# A minibinder against an archaeal thioesterase superfamily protein

The surface this binder covers centers on a helix near the target's N-terminus, together with neighboring loops. It offers a hydrophobic patch bordered by charged side chains. The target is a thioesterase superfamily protein from a Euryarchaeota archaeon, and the binder is a 92-residue helical miniprotein.

Target sequence: MRLDHDLVSSVLKTDGFLRSFKLLGSTIKHDSVQIVIELTDNLLRVGSIMNGGAIATIIDFAGGLAVMNDESVLNEVTTNLSIQYISPVSKGPVTVDAKVLKRGKTISFVQIDIHDADHVLCATALGTWFIFR

Starting binder: QLAAAADLLDQLERMFEYIKSRGAFRDAEEERDHEDVLRAARKKLDEIAEEADDDDDSDEKEAASAAFVLQLLRQLQRNLEDIIRRYREWLQ

Computed backbone of the complex, before any changes:
């Protein structure tokens, strides 16, 4: 699938789980996807920092987008996601950068980074996706 | 799949107009979000139709792209059906 901003926005808006994320912008390149989201109150946990589950969710979404941005890919499924939570996310906007490390025949590898409004690296992840063609 | 996606999109545009005419969207944001998805889907289907060529793998790329849009539209269908159901229940 060849993705663009409008399609990324549409996927978020139609998904019953993901539509709580407010998209501020996206940049789609051949092997990378950046999305920028608002840090809205519904994403915070007790203590006014971004919920670790919300972080994991947006990481998984961005990685899946980067994998899906391939005309030969019909669908994808996450097979592994390893996240390092480095610093709390307390200040938005939040930047999510997914970079494809390798497009394998059946498995793709993606690195995903989260930065806060002060450009602090708050989380980093490595993930793998199974590819349907 | 392109034809199936186009037919479904036509149906969903009619469902959208029905919901709008009844004032059944919860707020302006819900209405705008659904309108934006429909517009994006129409644009993407038009792009897929324009990019068809005689290259050996163009039919596979077209099919994959149309299947993705069709899946998006089927999710949108469920969402619009839920809104109609919510409206009908509210009337009771």
């Amino acid at each position: 699938m060849r993705l663009d901003h409008d399609l990324v926005s549409s996927v978020l808006k139609t998904d019953g789980f993901l539509r709580s994320f407010k998209l501020l912008g996206s940049t789609i390149k051949h092997d990378s996807v950046q999305i920028v989201i608002e840090l809205t109150d519904n994403l915070l946990r007790v203590g006014s920092i971004m919920n670790g589950g919300a972080i994991a969710t947006i990481i998984d979404f961005a990685g899946g987008l980067a994998v899906m941005n391939d005309e030969s890919v019909l669908n994808e499924v996450t097979t592994n996601l390893s996240i390092q939570y480095i610093s709390p996310v307390s200040k938005g906007p939040v930047t999510v950068d997914a970079k494809v490390l390798k497009r394998g025949k059946t498995i793709s590898f993606v690195q995903i980074d989260i930065h806060d409004a002060d450009h602090v690296l708050c989380a980093t992840a490595l993930g793998t996706w199974f590819i349907f063609r | 799949q392109l034809a199936a996606a186009a037919d479904l999109l036509d149906q969903l545009e009619r469902m959208f107009e029905y919901i709008k005419s009844r004032g059944a969207f919860r707020d302006a944001e819900e209405e705008r979000d659904h309108e934006d998805v429909l517009r994006a889907a129409r644009k993407k289907l038009d792009e897929i139709a324009e990019e068809a060529d005689d290259d050996d793998d163009s039919d596979e790329k077209e099919a994959a792209s149309a299947a993705f849009v069709l899946q998006l539209l089927r999710q949108l269908q469920r969402n619009l059906e839920d809104i109609i159901r919510r409206y009908r229940e509210w009337l009771q």

The binder docks through its second and third helices. Its Val37, Phe68 and Leu72 cover the patch around target Leu7, Ser10, Val11 and Thr14, while its charged residues pair with target Arg2, Asp6, Lys13 and Glu71.

All structures and binding changes here come from computational prediction, not from lab measurement. Each step tests a mutation on the current lead, meaning the best design so far.

## The target's N-terminal loop and helix

Step 1 is Glu51Tyr, on binder helix 2. The variant is predicted to be a comparable hit to the current lead, here the starting design. Glu51 forms a salt bridge with target Arg2, and tyrosine replaces it with a hydrogen bond to the same residue, while binder Phe68 picks up target Val11. A neutral polar partner seems to serve Arg2 about as well as a charged one. Glu51 stays.

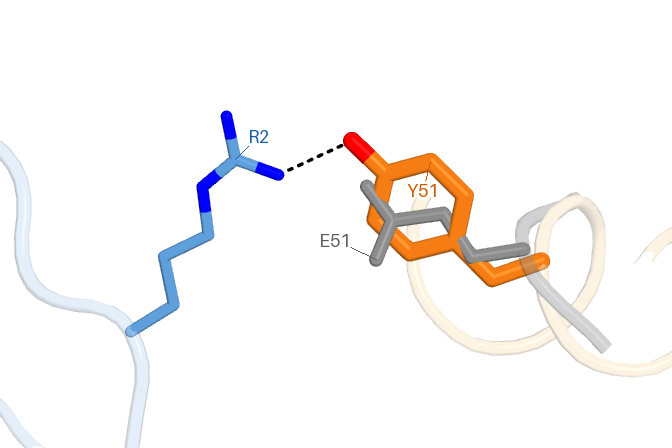
Glu51Tyr beside target Arg2, with the old side chain in gray, the new one in orange and the target in blue. Throughout, dashed lines are the polar contacts of just the one model drawn; the discussion ignores those that don't recur across predictions.

Step 2 is Leu72Met, on helix 3. In the prediction, this binder underperforms the current lead by a wide margin. Leu72 rests against target Ser10, Val11 and Thr14. Methionine reaches Leu7 but gives up Val11, which binder Phe68 now touches. Both side chains are hydrophobic, so the likely problem is shape: a flexible, unbranched chain may fill this spot less snugly.

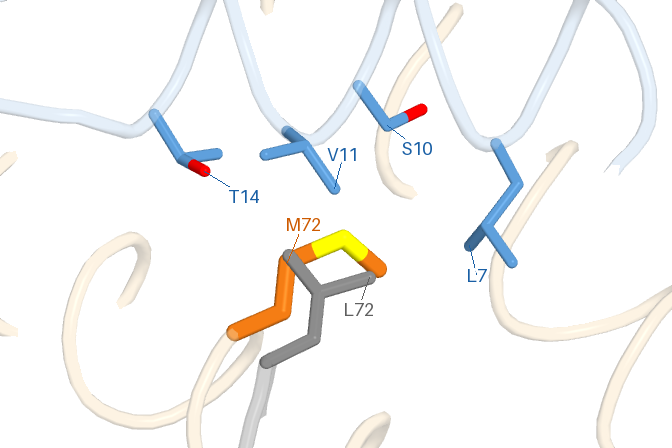
Leu72Met with target Leu7, Ser10, Val11 and Thr14.

Step 3 puts Val37Ile into helix 2, and the target is expected to find this binder a looser partner. Isoleucine touches target Ser10, Lys13 and Thr14 just as valine does, and binder Phe68 gains Val11, but the salt bridge from binder Asp36 to target Lys13 disappears. The extra carbon may be enough to nudge the lysine away from its partner.

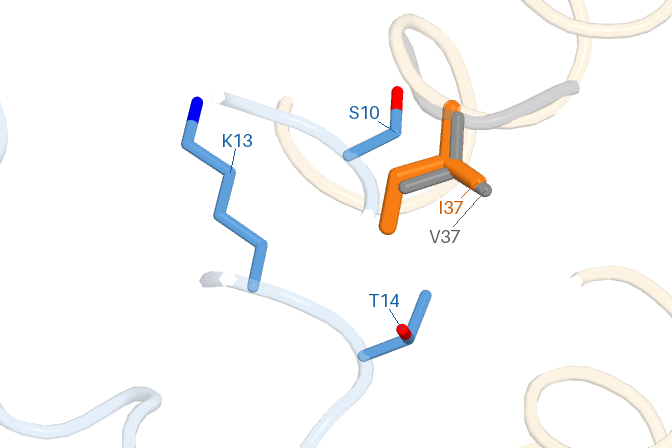
Val37Ile with target Ser10, Lys13 and Thr14.

With Lys44Pro in step 4, binding is expected to decrease relative to the current lead. Lys44, on helix 2, lies against target Met1 and Leu7 and hydrogen bonds to the Arg2 backbone. Proline retains only Met1, and binder Lys43 loses its salt bridge to target Asp6.

Proline also lacks the amide hydrogen that a helix relies on, so it may distort this stretch. A new hydrogen bond from binder Gln75 to the target Thr14 backbone does not make up the loss, nor does separating the like charges of binder Glu47 and target Asp4.

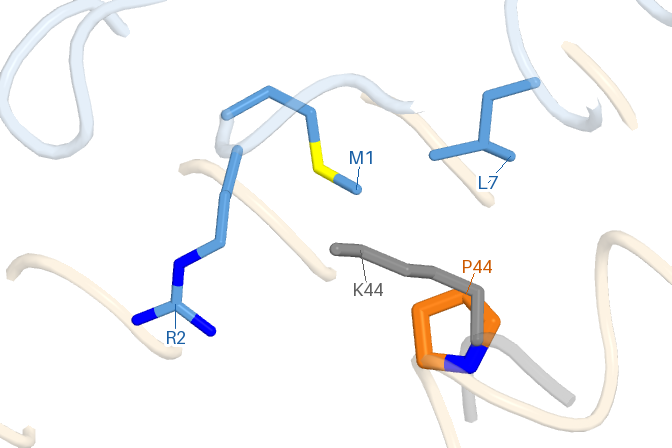
Lys44Pro with target Met1, Arg2 and Leu7.

Step 5 tries Leu72Thr, which is predicted to be a much weaker hit than the current lead. The variant cannot be placed reliably on the target, so its contacts are unknown. Threonine is smaller and more polar than leucine, and presumably cannot supply the same hydrophobic cover around target Val11.

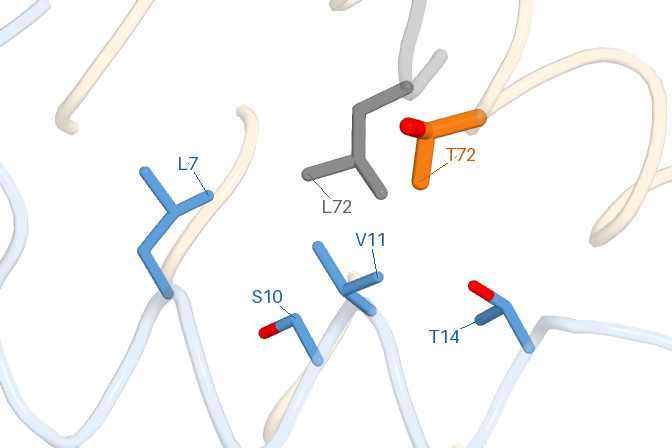
Leu72Thr with target Leu7, Ser10, Val11 and Thr14.

Step 6 is Val37Tyr, and the modelled binder falls far short of the current lead. Again, no trustworthy docking arrangement emerges. Valine sits directly against target Ser10, Lys13 and Thr14, and an aromatic ring is probably too large for that space.

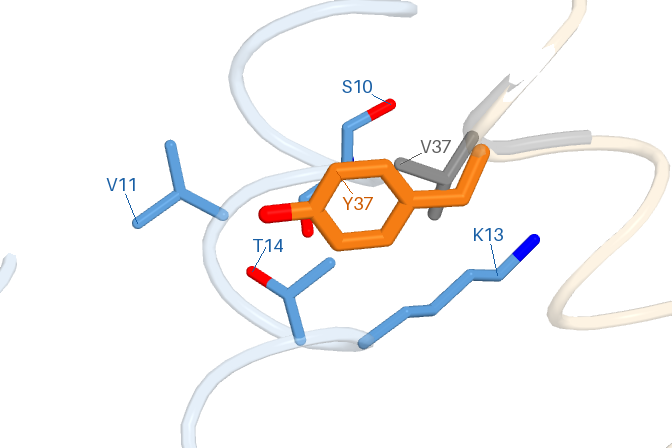
Val37Tyr laid onto the earlier design's pose, with target Ser10, Val11, Lys13 and Thr14.

Step 7 builds Ala40Val into helix 2, and the target is predicted to find this binder a tighter partner. Valine leans on target Asp6 as alanine does, but offers more surface. One turn along, binder Lys44 leaves target Met1 and the Arg2 backbone to form a salt bridge with Asp4, and binder Glu47 no longer sits near that same negative charge.

The benefit may come from fuller packing, better charge pairing or both. Ala40Val is carried forward into the current lead.

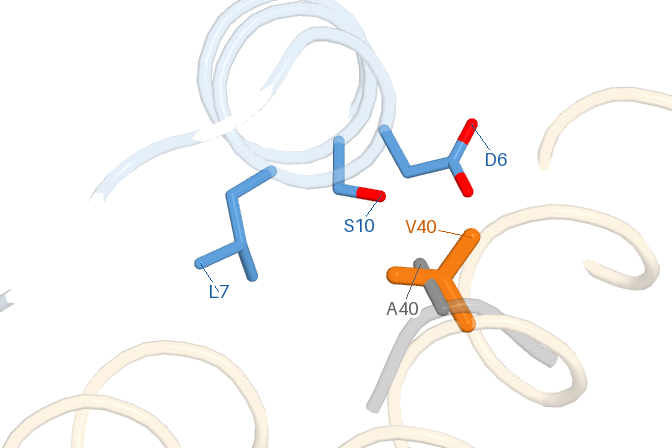
Ala40Val with target Asp6, Leu7 and Ser10.

Once Val37Leu is added in step 8, binding is expected to drop sharply relative to the new lead. The complex is too uncertain for its contacts to be read. Isoleucine, tyrosine and leucine are all larger than valine and all fare worse, which suggests a tight size limit against the target helix. Isoleucine may suffer least because it shares valine's branching at the beta carbon.

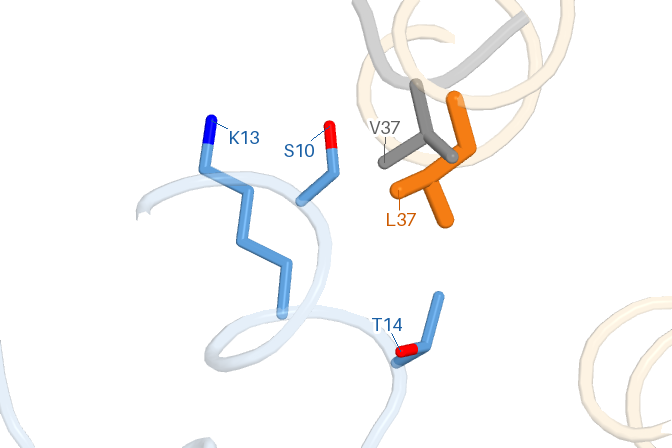
Val37Leu with target Ser10, Lys13 and Thr14.

## The charged rim and the region around target Thr14

Step 9 is Lys61Arg, on helix 3, and it is computed to be a hit on a par with the current lead. Both side chains lie against target Glu71 and form a salt bridge with it. Arginine preserves the positive charge and finds no new partner, which fits the level result. Lys61 is retained.

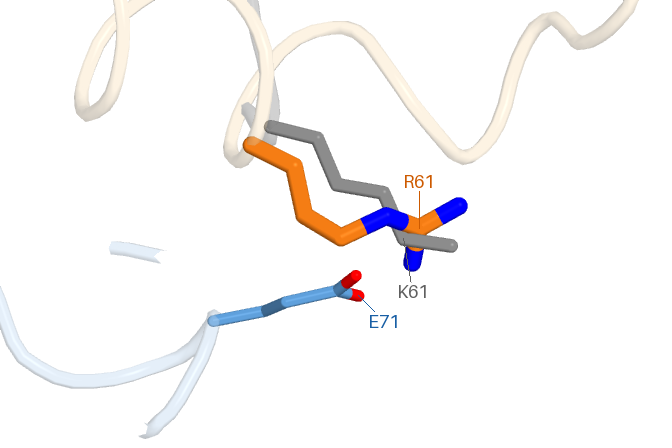
Lys61Arg with target Glu71.

Step 10 is Asp33Ser, on helix 2, and this binder is predicted to match the current lead. Asp33 contacts target Lys13 and pairs with its charge, whereas serine only grazes it. That salt bridge appears dispensable, perhaps because binder Asp36 also pairs with Lys13. The lead keeps Asp33.

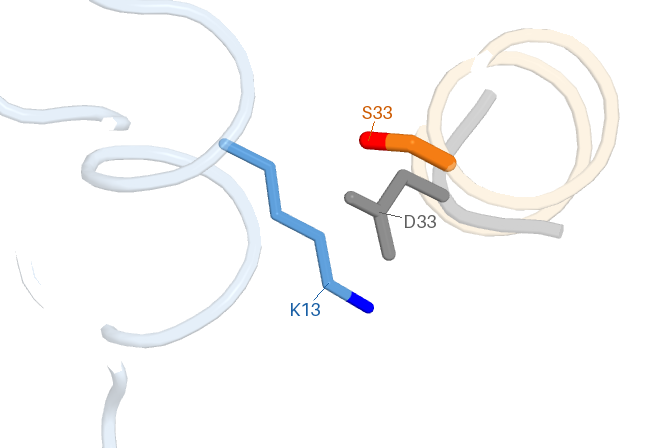
Asp33Ser with target Lys13.

Step 11 introduces Gln75Phe on helix 3, and the target is expected to find the binder a far looser partner. Glutamine settles against target Thr14, while the phenylalanine ring hardly reaches it. A rigid, nonpolar ring may be a poor match for this polar end of the target helix. Added hydrophobic bulk generally helps only where it can be buried.

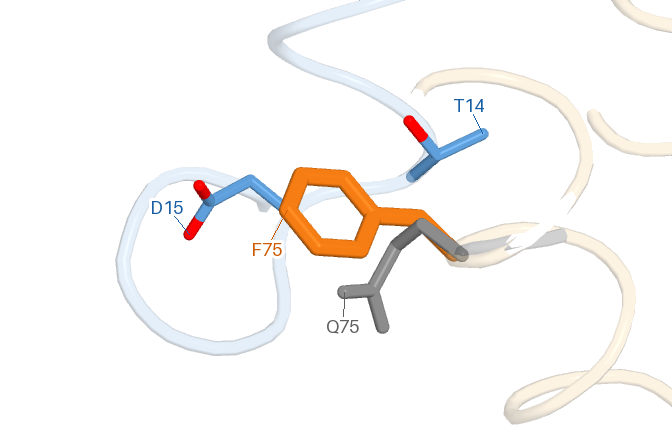
Gln75Phe with target Thr14 and Asp15.

With Leu72Ile in step 12, binding is expected to stay level with the current lead. Isoleucine keeps target Val11 but lets go of Ser10 and Thr14, and binder Phe68 gains target Leu3. Set beside methionine and threonine, this suggests that position 72 needs a branched hydrophobic side chain able to reach Val11. Leu72 remains in place.

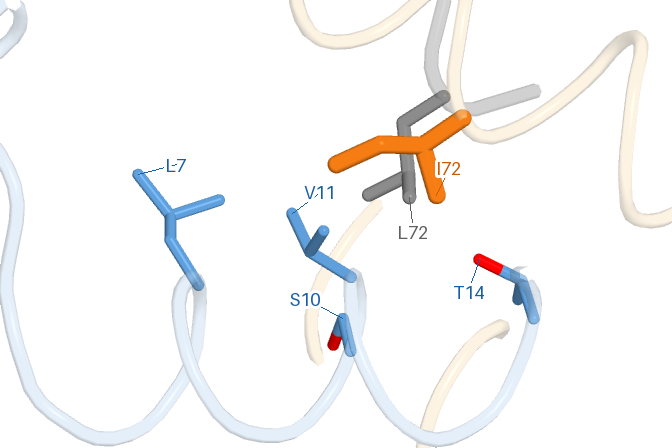
Leu72Ile with target Leu7, Ser10, Val11 and Thr14.

Step 13, Asp33Glu, gives a weaker predicted hit than the current lead. Glutamate still touches target Lys13 but no longer forms the salt bridge. Serine loses that bridge without penalty, so its absence alone cannot explain the result. The longer acidic chain may be awkward to accommodate, though the contacts do not settle the matter.

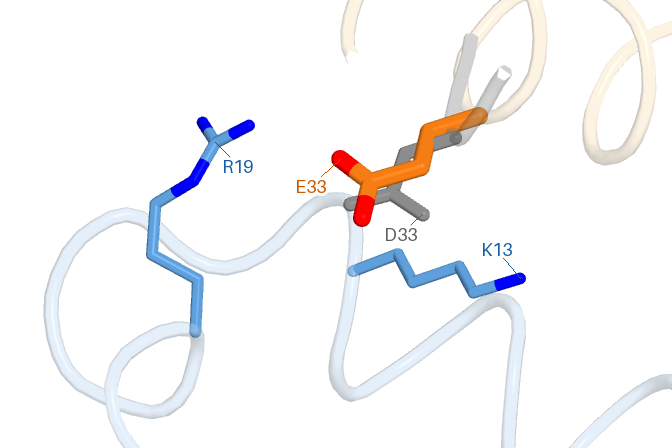
Asp33Glu with target Lys13 and Arg19.

## The binder's connecting loop and third helix

Step 14 is Asp56Pro, in the loop between helices 2 and 3. As modelled, this binder matches the current lead. Neither residue makes lasting contact with the target, and the loop apparently tolerates proline better than helical position 44 does. The mutation is not kept.

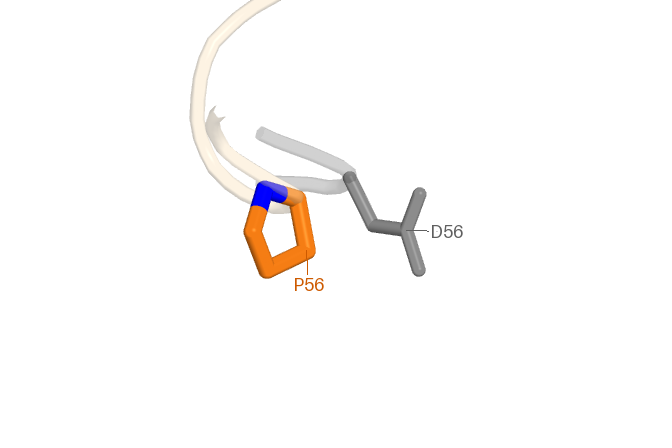
Asp56Pro, with no target residue close enough to be drawn.

Step 15 engineers Gln71Arg into helix 3, and the target is predicted to find this binder a tighter partner. Glutamine has no consistent contact across the interface. Arginine reaches a target strand, hydrogen bonding to the Leu74 backbone and resting against Asn75, although binder Val37 loses touch with target Thr14.

Arginine's length and hydrogen bond donors suit an accessible backbone carbonyl, and this added attachment probably explains the gain. Gln71Arg joins Ala40Val in the current lead.

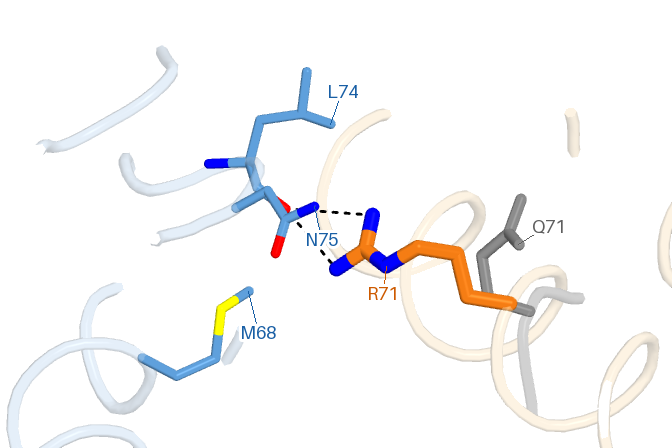
Gln71Arg with target Met68, Leu74 and Asn75.

When Ala64Arg is added in step 16, binding is expected to increase relative to the current lead. Ala64, two turns from position 71 on the same face of helix 3, touches only target Leu74. Arginine stretches along target Ser72, Val73 and Leu74 and hydrogen bonds to the Ser72 backbone.

Binder Lys61 loses its salt bridge to target Glu71, but the broader packing and the backbone bond seem to outweigh that. Ala64Arg is carried forward.

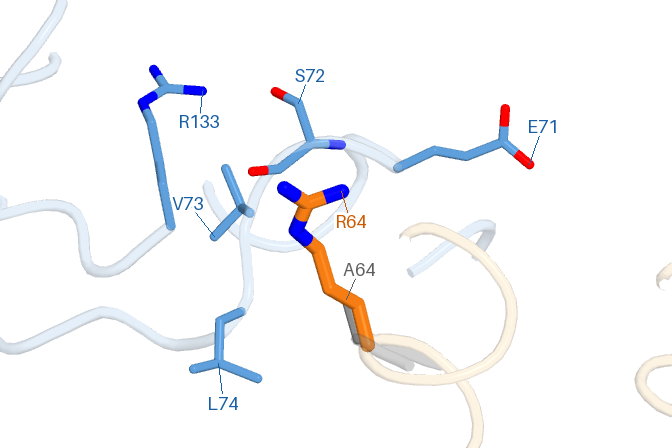
Ala64Arg with target Glu71, Ser72, Val73, Leu74 and Arg133.

## The binder's second helix opposite target Leu7

Step 17 is Ala41Tyr, predicted to be a weaker hit than the current lead. Alanine makes no persistent target contact, while tyrosine presses against Leu7 and Ser10. Around it, binder Asp36 and Val37 lose their hold on target Lys13, and binder Leu72 loses Ser10. Binder Glu51 also comes close to the like charge of target Glu71.

Binder Val37 does regain target Thr14, and Lys61 recovers its salt bridge, but the ring appears to win its own contacts by disturbing the surrounding fit. Ala41 stays.

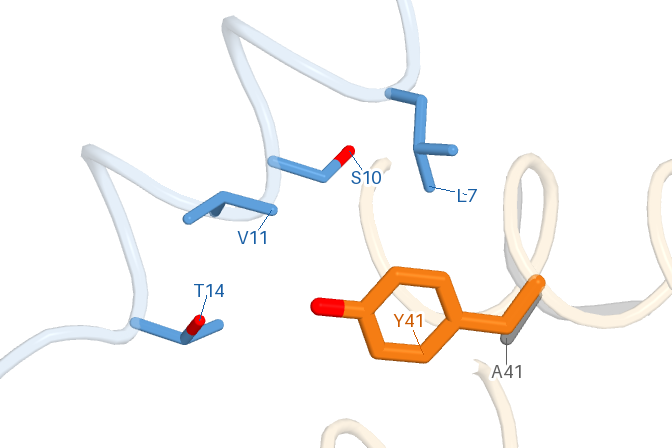
Ala41Tyr with target Leu7, Ser10, Val11 and Thr14.

## The interface as a whole

The best design is Ala40Val/Ala64Arg/Gln71Arg. It is predicted to bind far better than the starting design, and its interface is modelled with confidence.

Final binder: QLAAAADLLDQLERMFEYIKSRGAFRDAEEERDHEDVLRVARKKLDEIAEEADDDDDSDEKEARSAAFVLRLLRQLQRNLEDIIRRYREWLQ

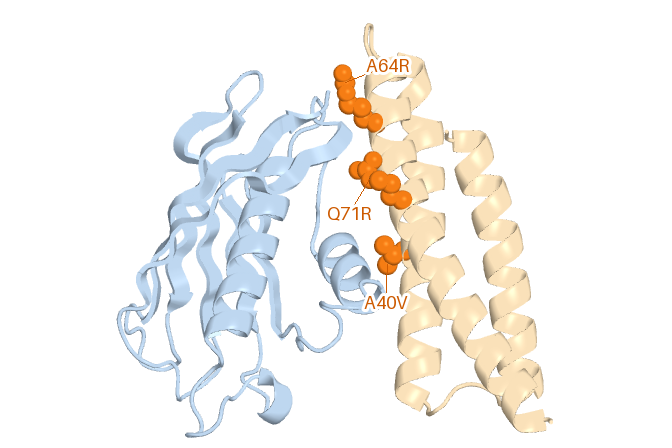
The final complex, with the target in pale blue, the binder in pale orange and the Ala40Val/Ala64Arg/Gln71Arg side chains as orange spheres.

Against the target helix, the predictions favor closely fitted hydrophobic side chains on the binder: valine at 37 and 40, leucine or isoleucine at 72, and a small alanine at 41. Binder Phe68 covers the neighboring hydrophobic patch, though no step tests a replacement. Along target Ser72 to Asn75, they favor arginines at binder positions 64 and 71, long enough to lie across the surface and hydrogen bond to its backbone.

At the rim, the favored design keeps binder Asp36, Lys43 and Lys44 paired with target Lys13, Asp6 and Asp4 respectively, and Gln75 against target Thr14. Binder positions 33, 51 and 61 tolerate serine, tyrosine and arginine, in that order. The predictions argue against anything larger than valine at 37, aromatic bulk at 41 or 75, methionine or threonine at 72, glutamate at 33 and proline at 44.